# Designing a minibinder for a Thalassobaculum PAS domain protein

The target is a PAS domain-containing protein from Thalassobaculum sp.

Target sequence: MLDSERWRISIRPLHDGVPAFPGFESIVDLWNRKRGGRLLPSRRDFELWDLGHWAGHVNFSIRTDRGPRFSLYGSENARLFGKDLTGQFLCDHIVDDYRSEIVSFFEELSRQIAVGHISGQSVMLDRQWLSVETLVLPLGDDHLIANRFMHVINAAIGPWMGTPRGWLADPH

Starting binder: MSERERELEELRREYMASLRVQIAALEARAEAAARGETDADPDDAEELAWILEDARKLLAVLQGPGGADERALREAQSVLRQFQ

In silico complex, binder last:
């Protein structure tokens, strides 16, 4: 496990119910509506205009044995992280020391059929000065196996709010 | 024509022009993938096809009757924000 003062990871299996994460209510609600009575929505259940004000803050990815590969990278995320990563593997852009934990995180989301949440200081190469909150929602082409992910990112310039005043807000 | 209707028509034209740029860029990406210039697999090609379909469908909506409707313009804004 990475340094808990730098970031936190939450994995919430769907069999425990649809989780709530403050600040992500509308995107979780959209995801839940799209899946309907099925375990998972598919990527095709989303049209780009569905994203509303989250547009630009959403990436889509495909699960691979090398971790997620982005199929669509949001423009706001590209601006903040310095490059449009469409077509690239997430883990190629992770600081080496954290790469295995990130791979394990996505594997657990698929294995458990779970929603993931990461908050803290970014471990992306050349962007460690960003603080990030990332919600990862599983998608399944067959509505059962999580073979894609929807990444919803809330990022800001500056340190993760671990300072006494700034980080006392509940990130989860 | 009212001031608001003129404003919506101007947005319609702006969004159509922007969508054409994005569609051209997406078409270039799809062609590069078809030539094997990326680590492409069938899932990547499908994603590009779905994204292109959405963008083209929306451009057609903006070109047709009701293309200056506020709903059509909000949908176009959302799609363009994903790329801009």
């Amino acid at each position: 496990m990475l340094d808990s003062e730098r970031w936190r990871i939450s994995i919430r299996p769907l069999h425990d119910g649809v989780p709530a994460f403050p600040g992500f209510e509308s995107i979780v609600d959209l995801w839940n509506r799209k899946r309907g009575g099925r375990l998972l929505p598919s990527r095709r259940d989303f049209e780009l205009w569905d994203l509303g004000h989250w547009a630009g803050h959403v990436n889509f990815s495909i699960r691979t044995d090398r971790g997620p590969r982005f199929s669509l990278y949001g423009s706001e995320n590209a601006r903040l992280f310095g490059k449009d990563l469409t077509g690239q593997f997430l883990c190629d852009h992770i600081v080496d020391d954290y790469r295995s934990e990130i791979v394990s995180f996505f594997e657990e989301l698929s294995r458990q059929i779970a929603v993931g949440h990461i908050s803290g200081q970014s471990v992306m190469l050349d962007r460690q000065w960003l603080s990030v909150e990332t919600l990862v929602l599983p998608l399944g082409d067959d509505h059962l196996i999580a073979n894609r992910f929807m990444h919803v990112i809330n990022a800001a310039i500056g340190p993760w709010m671990g300072t006494p005043r700034g980080w006392l807000a509940d990130p989860h | 024509m009212s001031e608001r209707e003129r404003e919506l028509e101007e947005l319609r034209r702006e969004y159509m022009a922007s969508l054409r740029v994005q569609i051209a860029a997406l078409e270039a990406r799809a062609e590069a993938a078809a030539r094997g210039e990326t680590d492409a697999d069938p899932d990547d090609a499908e994603e590009l096809a779905w994204i292109l379909e959405d963008a083209r469908k929306l451009l057609a909506v903006l070109q047709g009757p009701g293309g200056a409707d506020e709903r059509a313009l909000r949908e176009a804004q959302s799609v363009l924000r994903q790329f801009q």

All structures and binding outcomes here are computer predictions, and none has been measured.

## Binder helix 3 and target W49, G52 and S75

What do the binder swaps E75A and R81E do to the starting design, our reference?

Result: Predicted affinity decreases. A75 still touches target W49, but E81 lacks arginine's hydrogen bond to the target G52 backbone and its contact with A55. Binder Q82 also loses its hydrogen bonds to target G56 and V58, suggesting a looser helix end.

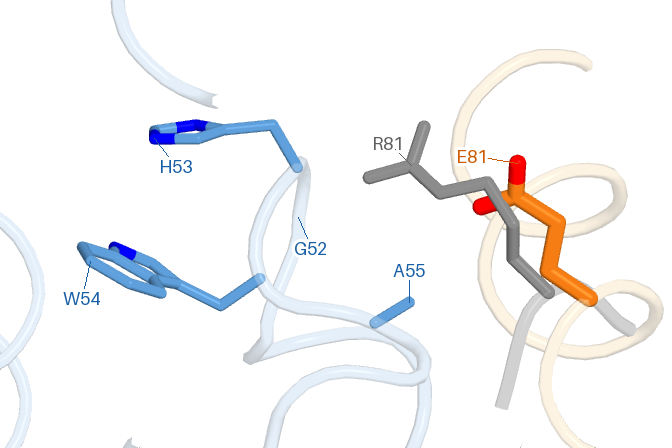
Binder R81E near target G52 and A55, with the old side chain gray, the new one orange and target residues blue. Throughout, dashed lines are the polar contacts of just the one model drawn; some don't hold up in repeat predictions, and the text doesn't count them.

How does a candidate with R29K, V79F and Q84T compare?

Result: The swaps are predicted to be tolerated, with little change, so the reference stays. Binder positions 29 and 84 end up with little or no target contact. F79 keeps valine's contact with target L48 but leaves W49, which binder S78 now meets, perhaps compensating.

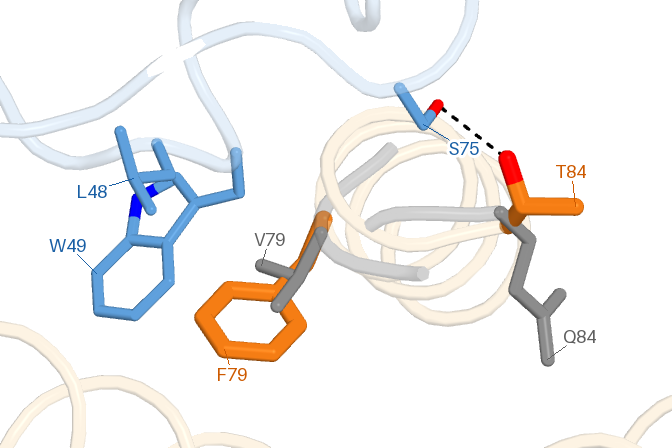
Binder V79F and Q84T beside target L48, W49 and S75.

What happens with D54S, Q82R and Q84L?

Result: They are predicted to impair binding severely, and no reliable pose emerges. In the reference, binder D54 hydrogen-bonds to the target L48 backbone, and Q82 to those of G56 and V58. Serine may be too short or arginine too long for these sites.

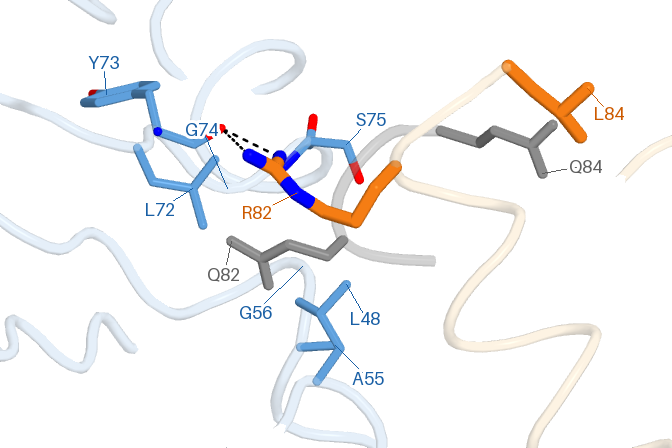
Binder Q82R and Q84L near target A55, L72 and S75.

What about R81L with F83Y?

Result: Predicted affinity decreases sharply. L81 keeps contact with target A55, but its side chain cannot hydrogen-bond to G52. Y83 touches target L72 as well as L48, while binder L58 leaves target W49. These modest changes do not fully explain the drop.

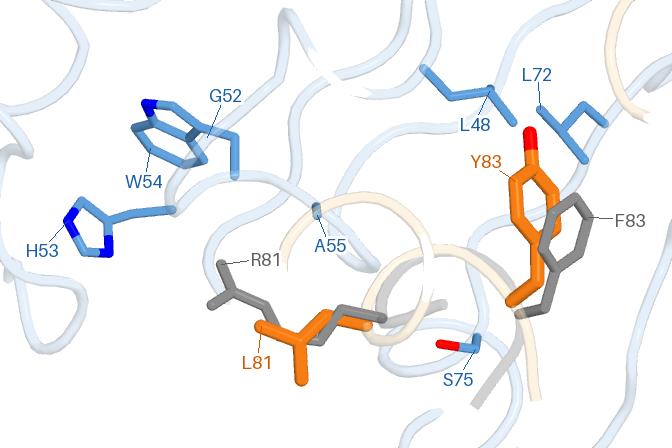
Binder R81L and F83Y with target L48, G52, A55 and L72.

## Binder helices 2 and 3, from target R43 to W49

How do R29F, D43E and E47F affect the interface?

Result: The set is predicted to be highly damaging, leaving the binder without a dependable placement. Binder E47 forms a salt bridge with target R43 and a hydrogen bond with S71. Phenylalanine's ring can make neither, a plausible cause, though the swaps are not separated.

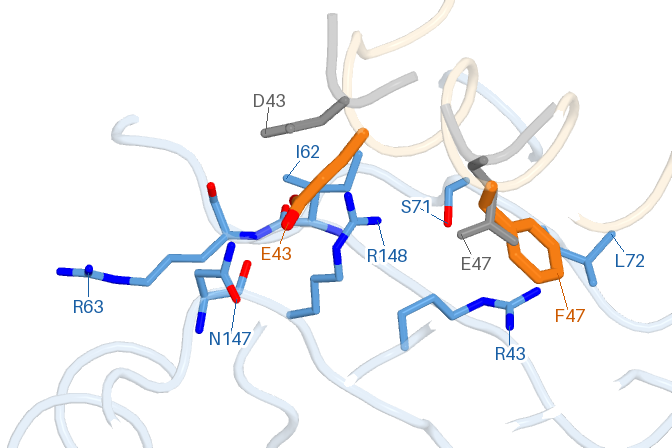
Binder E47F and D43E, overlaid on the reference pose, near target R43, I62 and S71.

What follows from E75F, S78M and Q82L?

Result: They are expected to reduce affinity greatly, and the modelled pose is uncertain. The swaps remove the side chains that hydrogen-bond to the backbones of target G52, G56 and V58, and put a bulky ring beside W49. Lost bonds or crowding could be responsible.

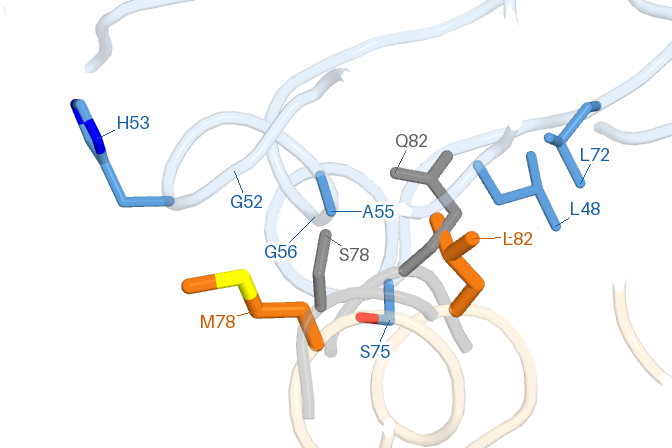
Binder Q82L and S78M near target G52, G56 and L72.

Where does the combination D43E, E75K and S78V lead?

Result: Predicted affinity increases, and this candidate becomes the reference. V78 trades serine's hydrogen bond for packing against target W49 and G52, which may suit a small nonpolar group. K75 stays on W49, E43 reaches target R148, and binder K57 gains a salt bridge with target E47. No single swap can take the credit.

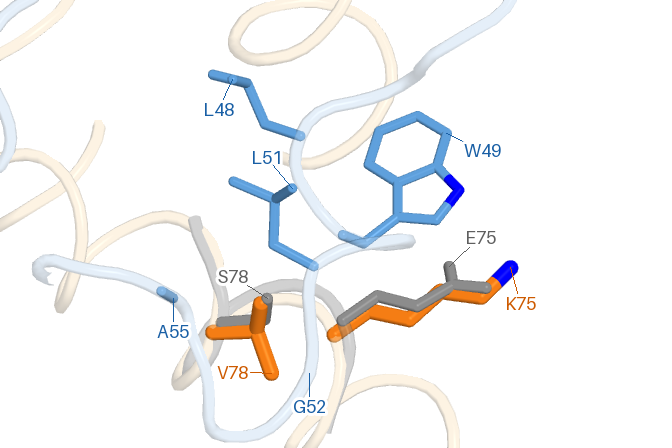
Binder S78V and E75K beside target W49 and G52.

What do W50D, D54N and R81T do?

Result: They are predicted to impair binding heavily. Binder W50 lies against target R43, R44 and R148, and aromatic rings pair well with arginine. D50 gains a salt bridge with R43 but offers far less surface, possibly a poor trade. N54 and T81 keep their predecessors' backbone hydrogen bonds.

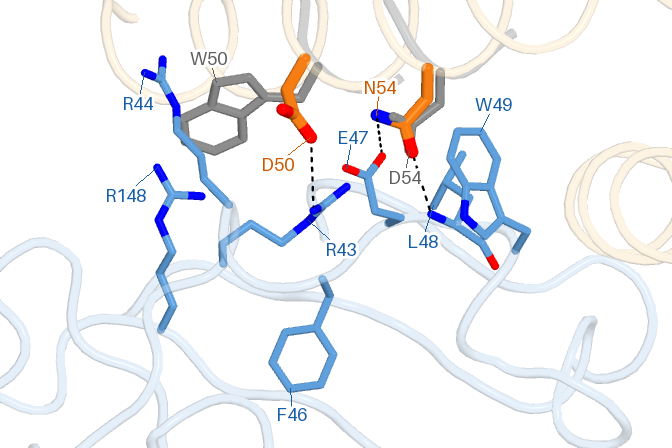
Binder D54N and W50D among target R43, R44, E47 and L48.

How does the binder respond to D54L, K75Y and V78P?

Result: Predicted affinity decreases steeply, with no trustworthy pose. All three positions contact target W49 in the reference. Leucine cannot make D54's side-chain hydrogen bond to target L48, and proline may distort binder helix 3.

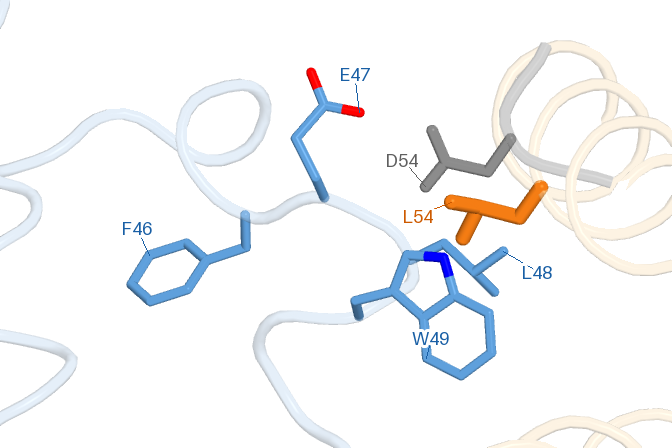
Binder D54L beside target E47, L48 and W49.

## Binder helix 3 at target A55 and L72, and helix 2 alongside

What is the effect of W50S with Q82L?

Result: The pair is expected to reduce affinity. Of the target arginines that tryptophan covers, S50 only grazes R43. L82 gives up hydrogen bonds to target G56 and V58 while adding contacts with L48 and A55. The missing ring is a likely contributor.

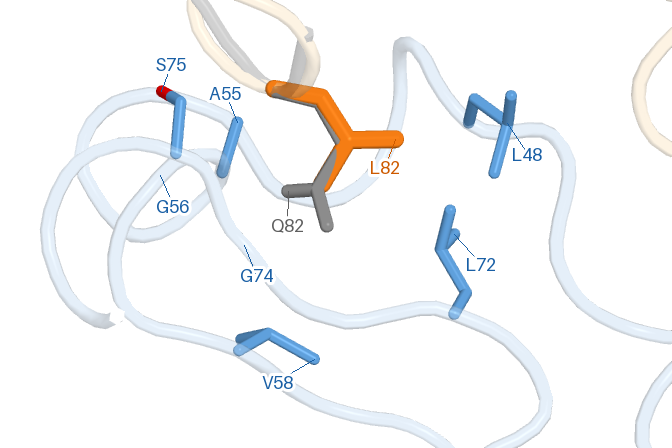
Binder Q82L among target L48, A55, G56 and L72.

And Q82M with Q84L?

Result: This pair is predicted to be advantageous and joins the reference. M82 also gives up glutamine's side-chain hydrogen bonds, but nestles against target A55 and L72 and keeps the backbone bond to S75. Its flexible, nonpolar chain may fit well here. L84 gains a backbone hydrogen bond to target R79, so either swap could matter.

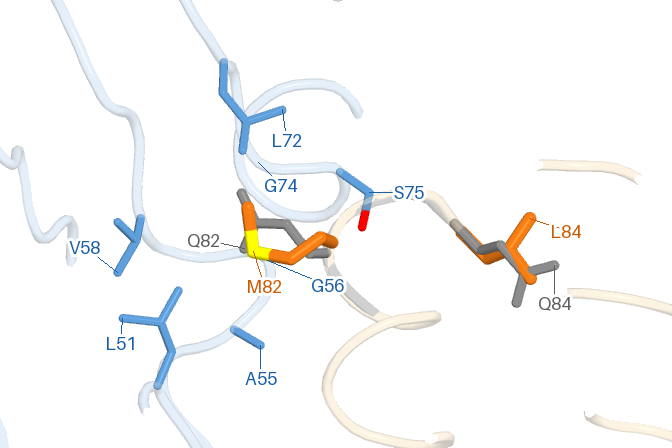
Binder Q82M and Q84L near target A55, L72 and S75.

How do V78T, M82I and F83Y fare?

Result: They are predicted to be strongly damaging. T78 and I82 retain their predecessors' contacts, and Y83, like F83, only brushes the target. Binder R81 leaves target A55, but the contacts explain little. Threonine's polarity or isoleucine's branching may fit poorly.

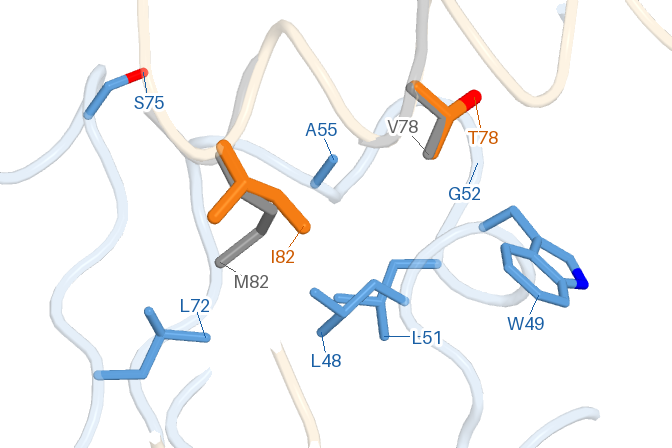
Binder M82I and V78T near target W49, G52, A55 and L72.

What changes with D44T and V78M?

Result: Predicted affinity decreases by a wide margin. Neutral T44 loses aspartate's salt bridge with target R69 and makes only faint contacts. M78 meets target W49 and G52 as valine does, so the lost charge pair is the more visible suspect.

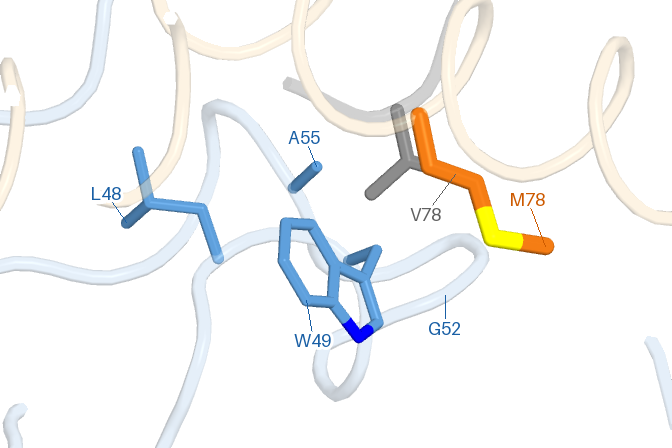
Binder V78M beside target W49 and G52.

What do E43D, V78F and R81K bring?

Result: They are predicted to impair binding. D43 keeps contact with target I62, but F78 loses target W49 and K81 loses A55. Positive charge alone may not reproduce arginine's fit, and phenylalanine may be too large.

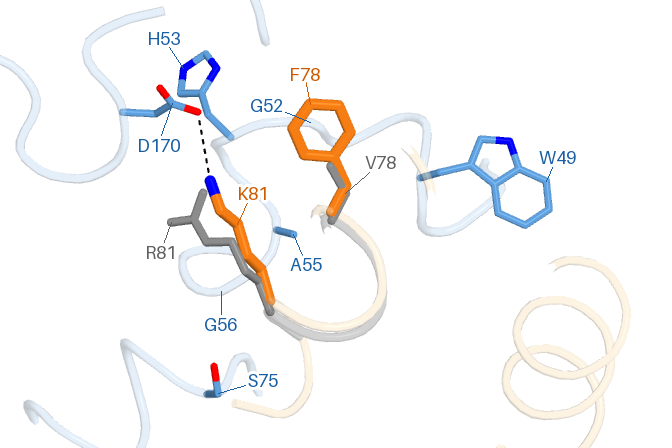
Binder R81K and V78F near target W49, G52, A55 and S75.

## Binder helix 2 and the target arginines

How does E47D with D54N compare?

Result: Predicted affinity is essentially unchanged, and neither swap is kept. D47 retains its bonds to target R43 and S71 and adds a salt bridge with R148. N54 removes a like-charge clash with target E47 but leaves W49. Binder W50 moves from target R148 toward F46 and L48. Gains and losses may cancel.

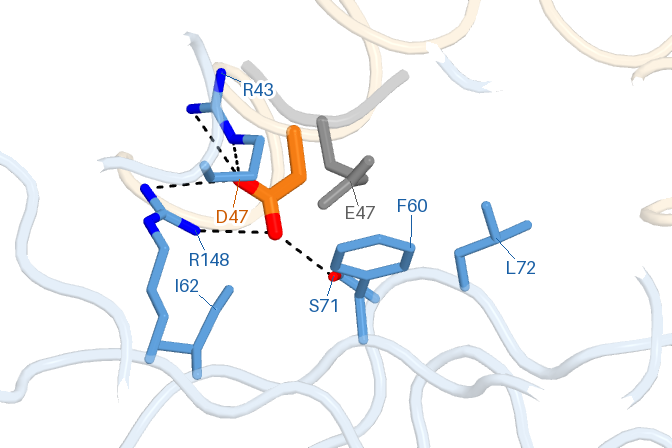
Binder E47D with target R43, S71 and R148.

What about D41E, E47N and R81Q?

Result: These are expected to reduce affinity substantially. E41 touches target R69 without aspartate's salt bridge, neutral N47 loses the salt bridge with target R43, and Q81 leaves target A55. Weaker charge pairing is a reasonable explanation.

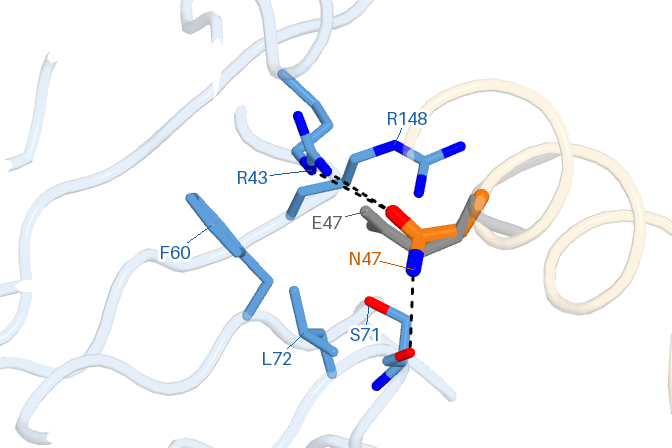
Binder E47N near target R43 and S71.

What happens when E47D and D54N come with L58A?

Result: The set is expected to enhance affinity and becomes the reference. D47 again pairs with target R43 and R148, and N54 bonds to the L48 backbone. The pose shifts, and binder E46 gains a salt bridge with target R43. Since E47D and D54N alone change little, L58A appears to tip the balance. Both leucine and alanine only skim target W49, so the smaller residue may act indirectly, letting the helix settle.

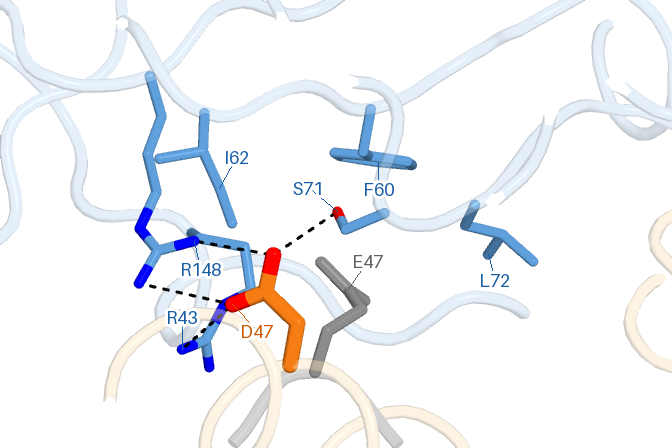
Binder E47D among target R43, I62, S71 and R148.

## What this target wants from a binder

The best design carries D43E, E47D, D54N, L58A, E75K, S78V, Q82M and Q84L. It is predicted to bind far better than the start, with a confidently modelled interface.

Final binder: MSERERELEELRREYMASLRVQIAALEARAEAAARGETDADPEDAEDLAWILENARKALAVLQGPGGADERALRKAQVVLRMFL

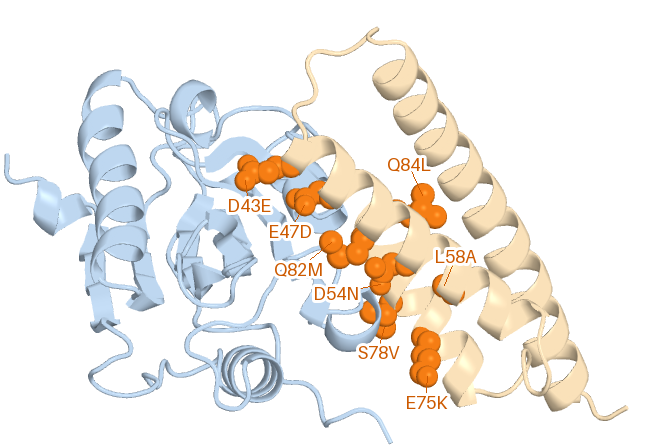
The whole final complex, with the target pale blue, the binder pale orange and side chains that differ from the start as orange spheres.

Most swaps come in groups, so these preferences are inferences. Facing the target's arginines, the predictions favor acidic binder residues: D41 and D44 for R69, and E46 and D47 for R43 and R148. They also favor the large ring of binder W50, which lies against target R43, R44, F46, L48 and F60. Binder position 54 suits asparagine or aspartate, able to hydrogen-bond to the target L48 backbone, and alanine at 58 is favored alongside D47 and N54.

On binder helix 3, the predictions favor compact, nonpolar V78 against target W49 and G52, and flexible M82 against target L48, L51, A55 and L72. They also favor keeping R81, which ends up touching target A55 and forming a salt bridge with E76. Every candidate that replaces it has lower predicted affinity.

The predictions argue against removing the charge at binder positions 44 or 47, shrinking W50, placing proline or a bulky residue at 78, and using tyrosine at 83.